Designing a minibinder against an MGT family glycosyltransferase

The site on this Paenibacillus MGT family glycosyltransferase poses a mixed chemical problem. It presents a strand whose backbone can form hydrogen bonds, amid helices and loops bearing both greasy and charged side chains. A binder must make up for the water it strips from any polar group it covers.

Target sequence: MPQLEVLQHADVFFTHGGMNSTSEGLYYGTPLAVIPVSADQPMVARRVSELRAGLALDLGELSPVLLRETAETLLAFPSFKQQAEVIGASFREAGGASKAAEVILQWRHASV

Starting binder, 87 residues: MSLKERLEKRKKHAVINFKLNSDRDLEIALELLAELIKNGFEGTLFIYTEDGPDEWTFDFDPDIEEEEYEKKIEEFKKKIKKKKKKQ

Folding the sequences together gives this model.
């Protein structure tokens, strides 16, 4: 998949926040800009933001300026990258990419 | 990160993965692309339709000359708009 090859070198990843895309981005330690649309995406976006591995954006307020400012913020504050790397390292230590999806699924149950 | 390996020598790299639902989605994606290029980003824009096999990619680099970039963007827009217009 071309996206996986490109993600290995990415500094910022804009995505709707599907579990596969999110796990792939975090696995490679890439901070995320998440623009949720449906399904589990809003919960994933919220959790990514709470973990400080990225920022969540409102689909209804999207603009080119907001998207650019988001990318610049994610790069200007190293903590986003650092947190994505911590999460990515934990995925690798726990068993790789298959564990990443499992960990993100657990985010759905965090409030229980 | 002591050695500044790839980060010191690489341009900022962005990956964008947008679903194309309307003409506005394309406009926003292309405006984001332009803003990222102006701010020194390289990377890849992936645009796809919900259920179709249609997928378009645009590789971008901030070192591209403005005239060449404008030409490539016009060609990309025509390709996407032509496909939507036909079916």
């Amino acid at each position: 998949m071309p996206q996986l090859e490109v993600l290995q070198h990415a500094d910022v990843f804009f995505t709707h926040g599907g579990m596969n895309s999110t796990s792939e981005g975090l696995y490679y330690g890439t901070p995320l800009a998440v623009i949720p649309v449906s399904a589990d995406q809003p919960m994933v976006a919220r959790r990514v933001s709470e973990l400080r591995a990225g920022l969540a954006l409102d689909l209804g307020e999207l603009s080119p300026v907001l998207l650019r400012e988001t990318a610049e913020t994610l790069l200007a504050f190293p903590s986003f990258k650092q947190q994505a790397e911590v999460i990515g390292a934990s995925f690798r230590e726990a068993g790789g990419a298959s564990k990443a999806a499992e960990v993100i699924l657990q985010w759905r149950h965090a409030s229980v | 990160m002591s050695l500044k390996e790839r980060l010191e020598k690489r341009k900022k790299h962005a990956v964008i993965n947008f679903k194309l639902n309307s003409d506005r989605d394309l406009e926003i994606a292309l405006e984001l692309l332009a803003e990222l290029i102006k701010n020194g980003f390289e990377g890849t824009l992936f645009i796809y339709t919900e259920d179709g096999p249609d997928e378009w990619t645009f590789d971008f680099d901030p070192d591209i000359e403005e005239e060449e970039y404008e030409k490539k963007i016009e060609e990309f827009k025509k390709k996407i708009k032509k496909k939507k217009k036909k079916q």

Every structure and every verdict on binding here comes from computation, not measurement. At the start, the binder's first strand pairs with target D11, V12 and F14, while its second helix lies against target F14, P64, L67 and R68. Each mutant is made from, and compared with, the best design so far, called the working design.

The first mutant changes E to V at position 35, and the predicted call is better. On the binder's second helix, glutamate rests against target P64, whereas valine contacts both P64 and R68. A compact nonpolar group probably suits the proline ring and the arginine's hydrocarbon stem. Binder R10 also gains a salt bridge to target D11. V35 is carried forward.

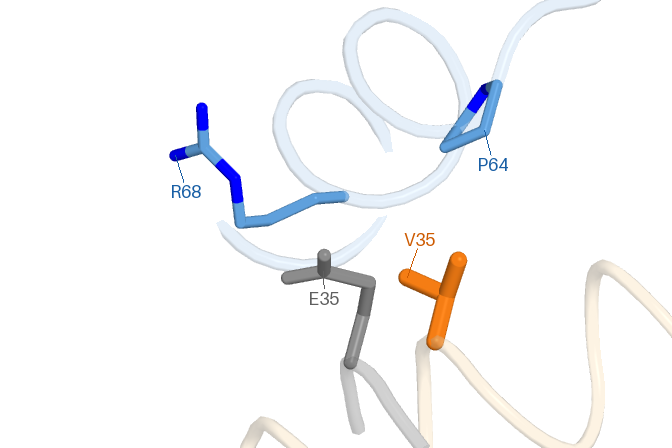
E to V at position 35 beside target P64 and R68, with the old side chain gray, the new one orange and target residues blue. Each close-up shows one of several predicted models, with close polar atoms joined by dashes; the text counts only contacts that most of the models share.

It seems that L to P at position 36 is unfavorable to predicted binding. The leucine's contact with target F14 disappears, and binder L32 and V35 lose target F14 and R68, respectively. Proline lacks a backbone amide hydrogen and may distort this helix. L36 stays.

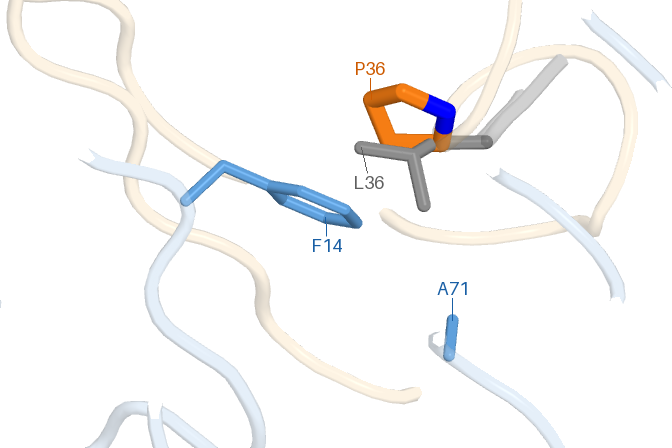
L to P at position 36, with target F14 and A71.

Relative to the working design, L to F at position 3 with L to I at position 32 strengthens the modelled association. Position 3, in the first helix, has no lasting target contact either way, and isoleucine meets target F14 and L67 as leucine does. Binder N17 gains hydrogen bonds to target S21 and E24, perhaps through a subtle repositioning. Neither substitution can be credited alone, and both join the working design.

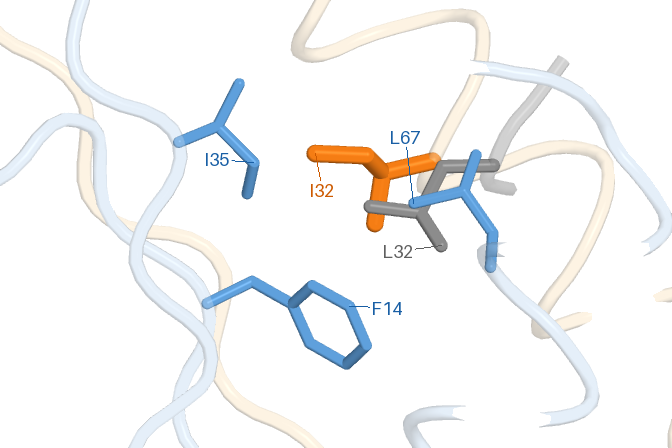
L to I at position 32, with target F14, I35 and L67.

Introducing A to T at position 14 decreases predicted affinity. Both side chains on the pairing strand only graze target V12, but binder F41 loses its contact with that valine. The branched threonine may disturb nearby packing, and alanine is retained.

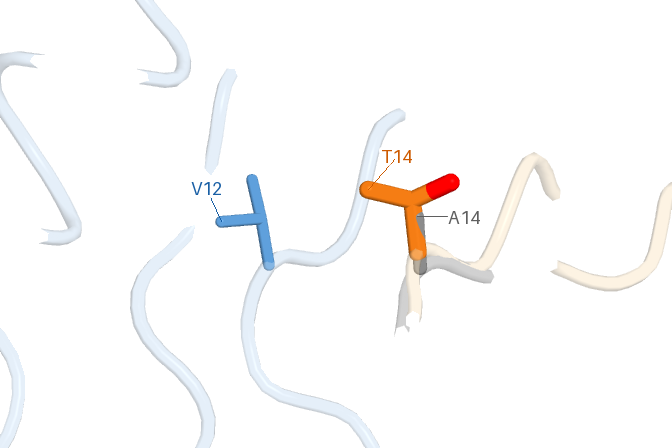
A to T at position 14, with target V12.

Changing V to S at position 35 is expected to make the binder less potent. Valine in the working design touches target P64, L67 and R68. Serine keeps L67 and hydrogen-bonds to the P64 backbone, which apparently does not repay the lost nonpolar packing. V35 remains.

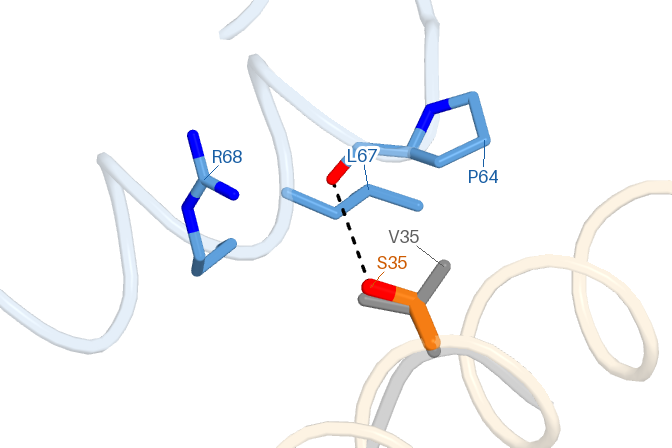
V to S at position 35, with target P64, L67 and R68.

With T to V at position 44 and E to P at position 50, the modelled complex seems about as tightly bound. Position 44, on the second strand, loses a glancing contact with target V6, and loop position 50 has no steady target partner before or after. Neither is kept.

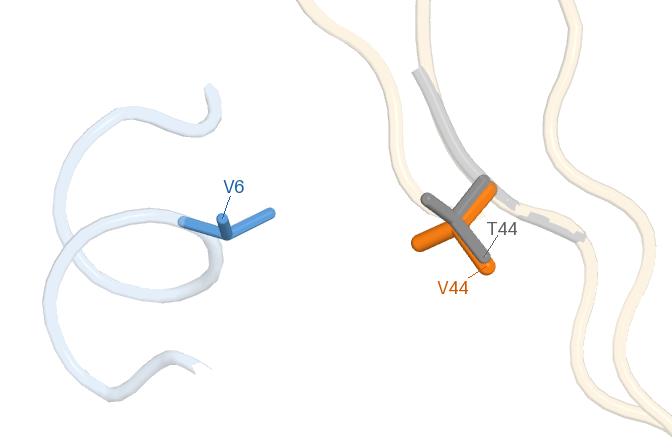
T to V at position 44, with target V6.

For N to F at position 17, the predicted call is no real difference. Phenylalanine replaces hydrogen bonds to target S21 and E24 with packing against them, while backbone bonds to target F14 and T15 persist. One kind of contact may offset the other. N17 stays.

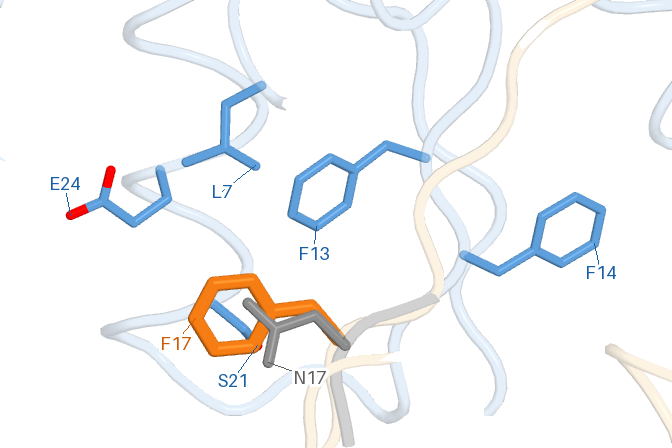
N to F at position 17, with target F13, F14, S21 and E24.

The mutant with V to A at position 15 and F to Y at position 41 seems essentially unchanged in computed binding. Alanine gives up target L7 and A10 but keeps F13 and the strand pairing. Tyrosine, in a binder loop, holds target A71 and L75 but loses V12. New contacts, including binder T44 with target V6, may compensate. Neither substitution is adopted.

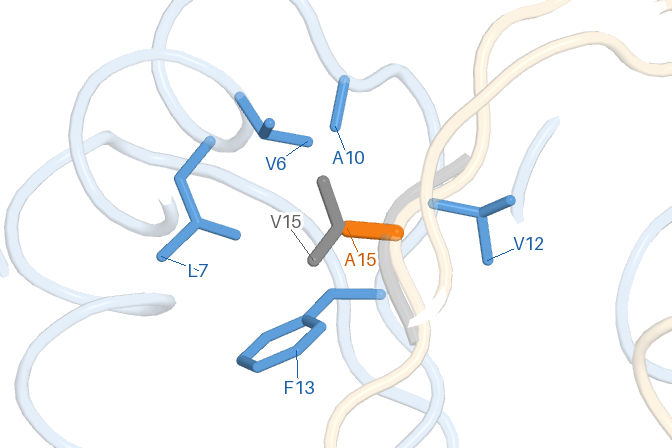
V to A at position 15, with target L7, A10 and F13.

Relative to the working design, N to D at position 17 with I to N at position 32 greatly weakens the predicted association. No reliable bound structure emerges. Aspartate could be repelled by target E24, and asparagine would put a polar amide against target F14 and L67. Either or both may be responsible, and the pair is dropped.

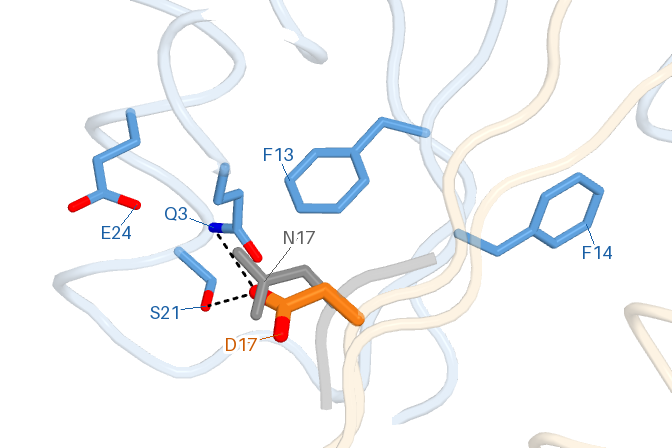
N to D at position 17, with target Q3, F13, S21 and E24.

Introducing N to S at position 17 and I to L at position 28 leaves predicted affinity about the same. Serine hydrogen-bonds to target Q3 instead of S21 and E24, preserving the strand pairing. On the second helix, leucine keeps target L59 and adds L62. The working design stands.

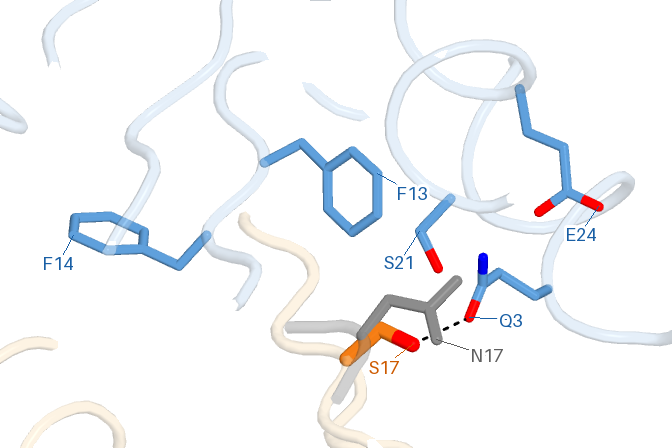
N to S at position 17, with target Q3, F14, S21 and E24.

Changing I to R at position 16 and F to N at position 46 is predicted to render the binder far less potent. Originally, I16 on the first strand meets target F14, and F46 on the second meets target Q3 and L7. The mutant cannot be placed with confidence. Losing these hydrophobic groups may damage the interface or the binder's fold, though their effects cannot be separated. Both substitutions are discarded.

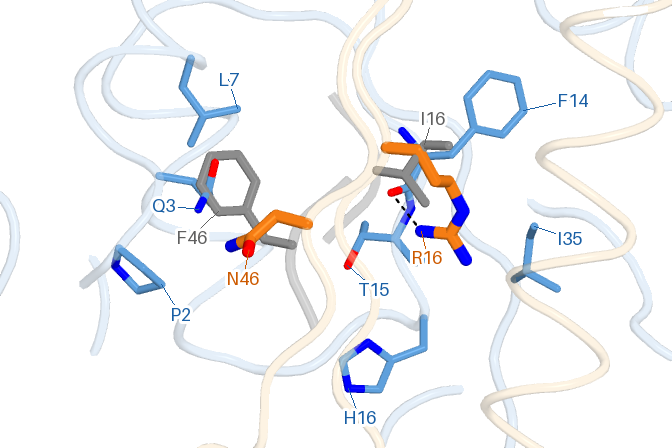
I to R at position 16 and F to N at position 46, with target Q3, L7 and F14.

With A to R at position 34, the computed complex seems about as tight. Neither residue steadily touches the target, suggesting that this side of the helix faces away. A34 stays.

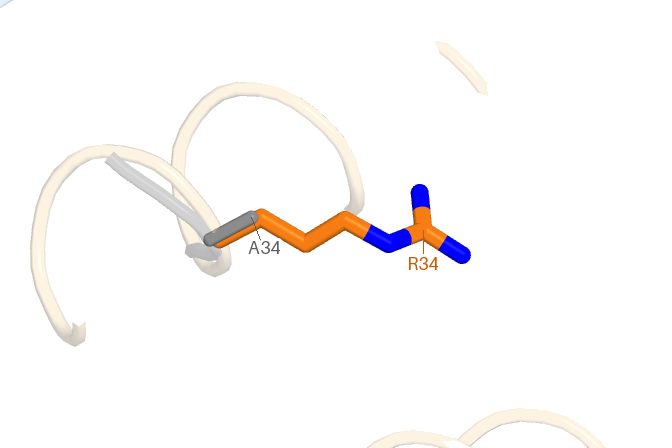
A to R at position 34, with no target residue near enough to draw.

For V to Y at position 15 with R to I at position 24, the predicted call is little change. Tyrosine trades target A10 for V6 while keeping L7, F13 and the backbone pairing. Helix position 24 merely shifts from brushing target L59 to brushing V37. Neither is carried forward.

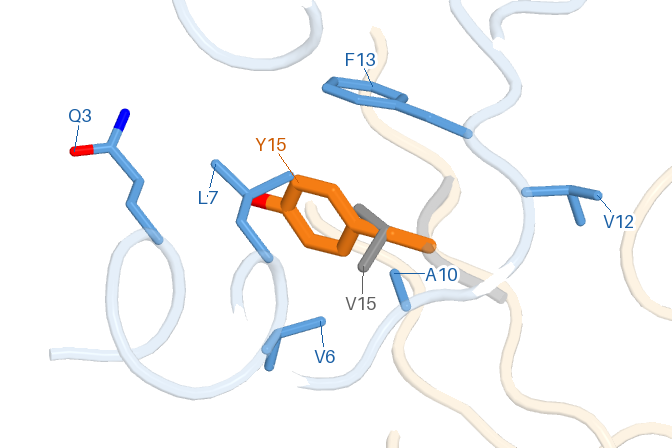
V to Y at position 15, with target V6, L7, A10 and F13.

It seems that H to Q at position 13 is inconsequential for predicted binding. Packing against target A10 and hydrogen bonds to D11 and V12 all survive, plausibly because those bonds use the binder's backbone. H13 remains.

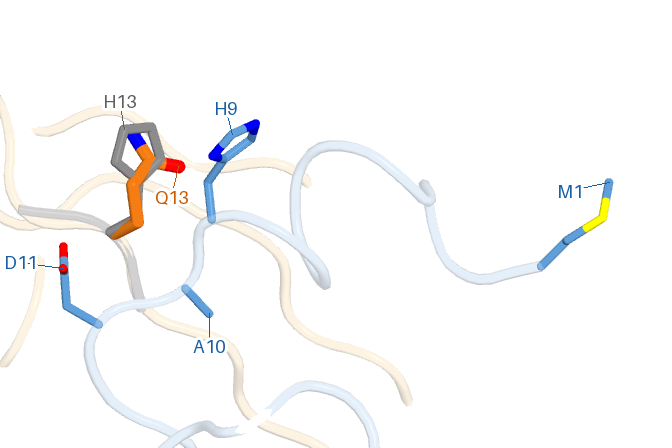
H to Q at position 13, with target H9, A10 and D11.

Relative to the working design, H to Q at position 13 with K to P at position 19 hardly alters the modelled association. Glutamine again preserves the contacts. Proline, on the same strand, loses a backbone hydrogen bond to target H16 but still rests against it. Binder N17 loses several hydrogen bonds, perhaps balanced by gains such as binder F18 reaching target I35. The pair is set aside.

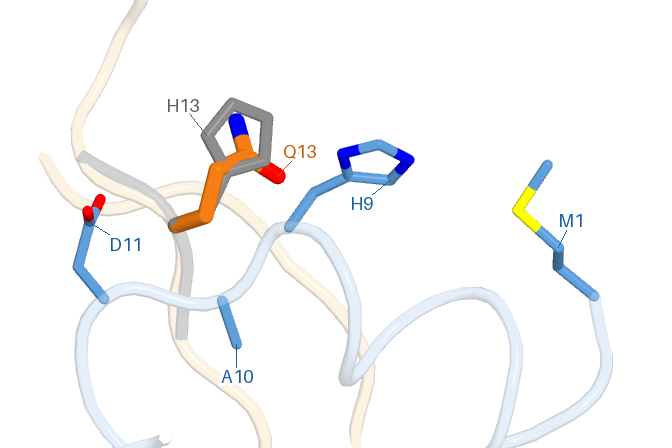
H to Q at position 13 in the double mutant, with target A10 and D11.

Introducing E to D at position 31 and F to Y at position 41 leaves expected affinity roughly unchanged. On the helix, glutamate skims target L62, S63, P64 and L67, and the shorter aspartate skims only L67. Tyrosine again loses target V12 but retains A71 and L75, which may suffice. Neither is kept.

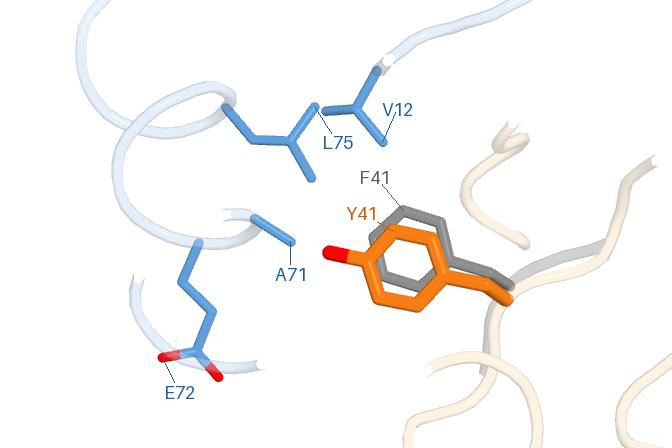
F to Y at position 41, with target V12, A71 and L75.

Changing F to M at position 41 is predicted to leave the binder about equally potent. The ring's packing against target V12, A71 and L75 gives way to faint contact with V12 and L75, while binder R24 gains target L59. The contacts do not clearly explain this tolerance. F41 stays.

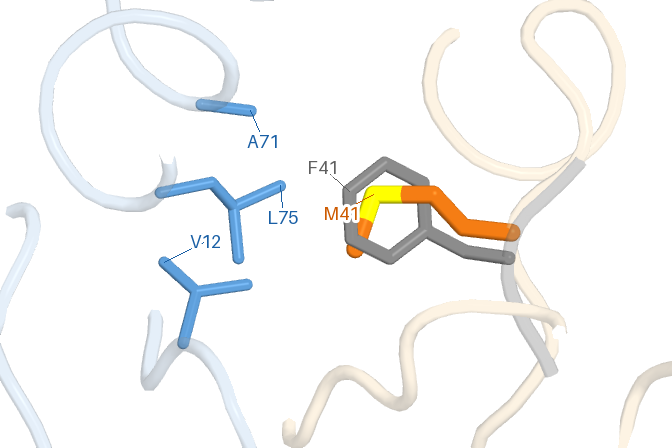
F to M at position 41, with target V12, A71 and L75.

With F to Y at position 18, the modelled complex seems about as tightly bound. This strand residue keeps target T15 and H16, adding contact with V37 and a hydrogen bond to the I35 backbone. The cost of removing water from the hydroxyl may cancel the gain, and the substitution is not adopted.

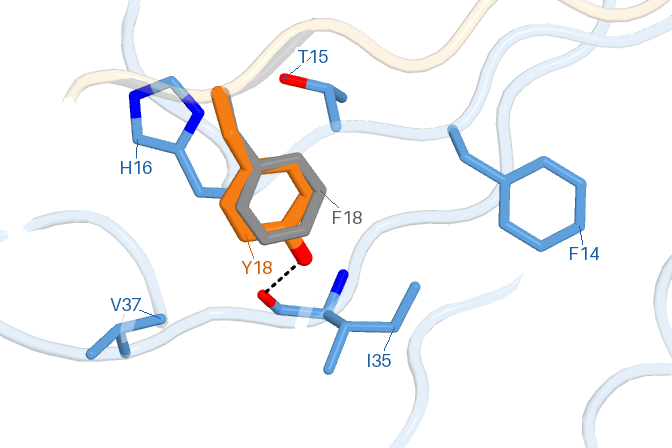
F to Y at position 18, with target T15, H16, I35 and V37.

The best design overall carries L to F at position 3, L to I at position 32 and E to V at position 35. It is predicted to bind far better than the start, with a confidently modelled interface.

Final sequence: MSFKERLEKRKKHAVINFKLNSDRDLEIALEILAVLIKNGFEGTLFIYTEDGPDEWTFDFDPDIEEEEYEKKIEEFKKKIKKKKKKQ

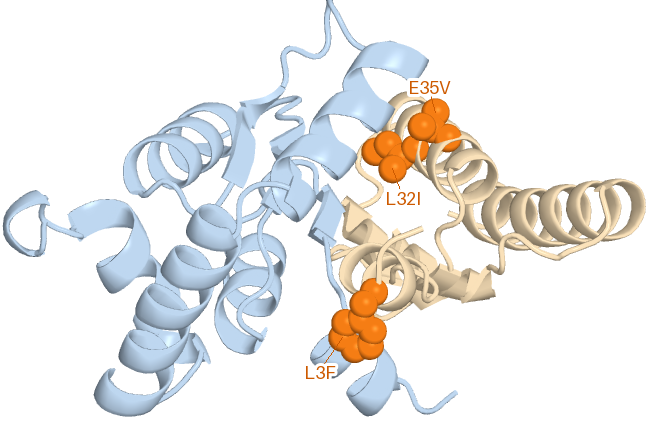
The final complex, with the target pale blue, the binder pale orange and side chains that differ from the start as orange spheres.

The predictions favor a binder that pairs a strand, positions 13 to 19, with target D11 through H16. Where backbone bonds provide much of the contact, at binder positions 13, 15, 17 and 19, varied side chains are tolerated, although position 14 prefers alanine to threonine. Beside that strand, they favor a nonpolar helix face, binder I32, V35 and L36, against target F14, P64, L67 and R68. Binder position 18 accepts either F or Y, and position 41 accepts F, Y or M.

They disfavor glutamate or serine at position 35 and proline at 36. On the less direct evidence of paired substitutions, they also favor keeping binder positions 16, 32 and 46 hydrophobic and avoiding a negative charge at position 17.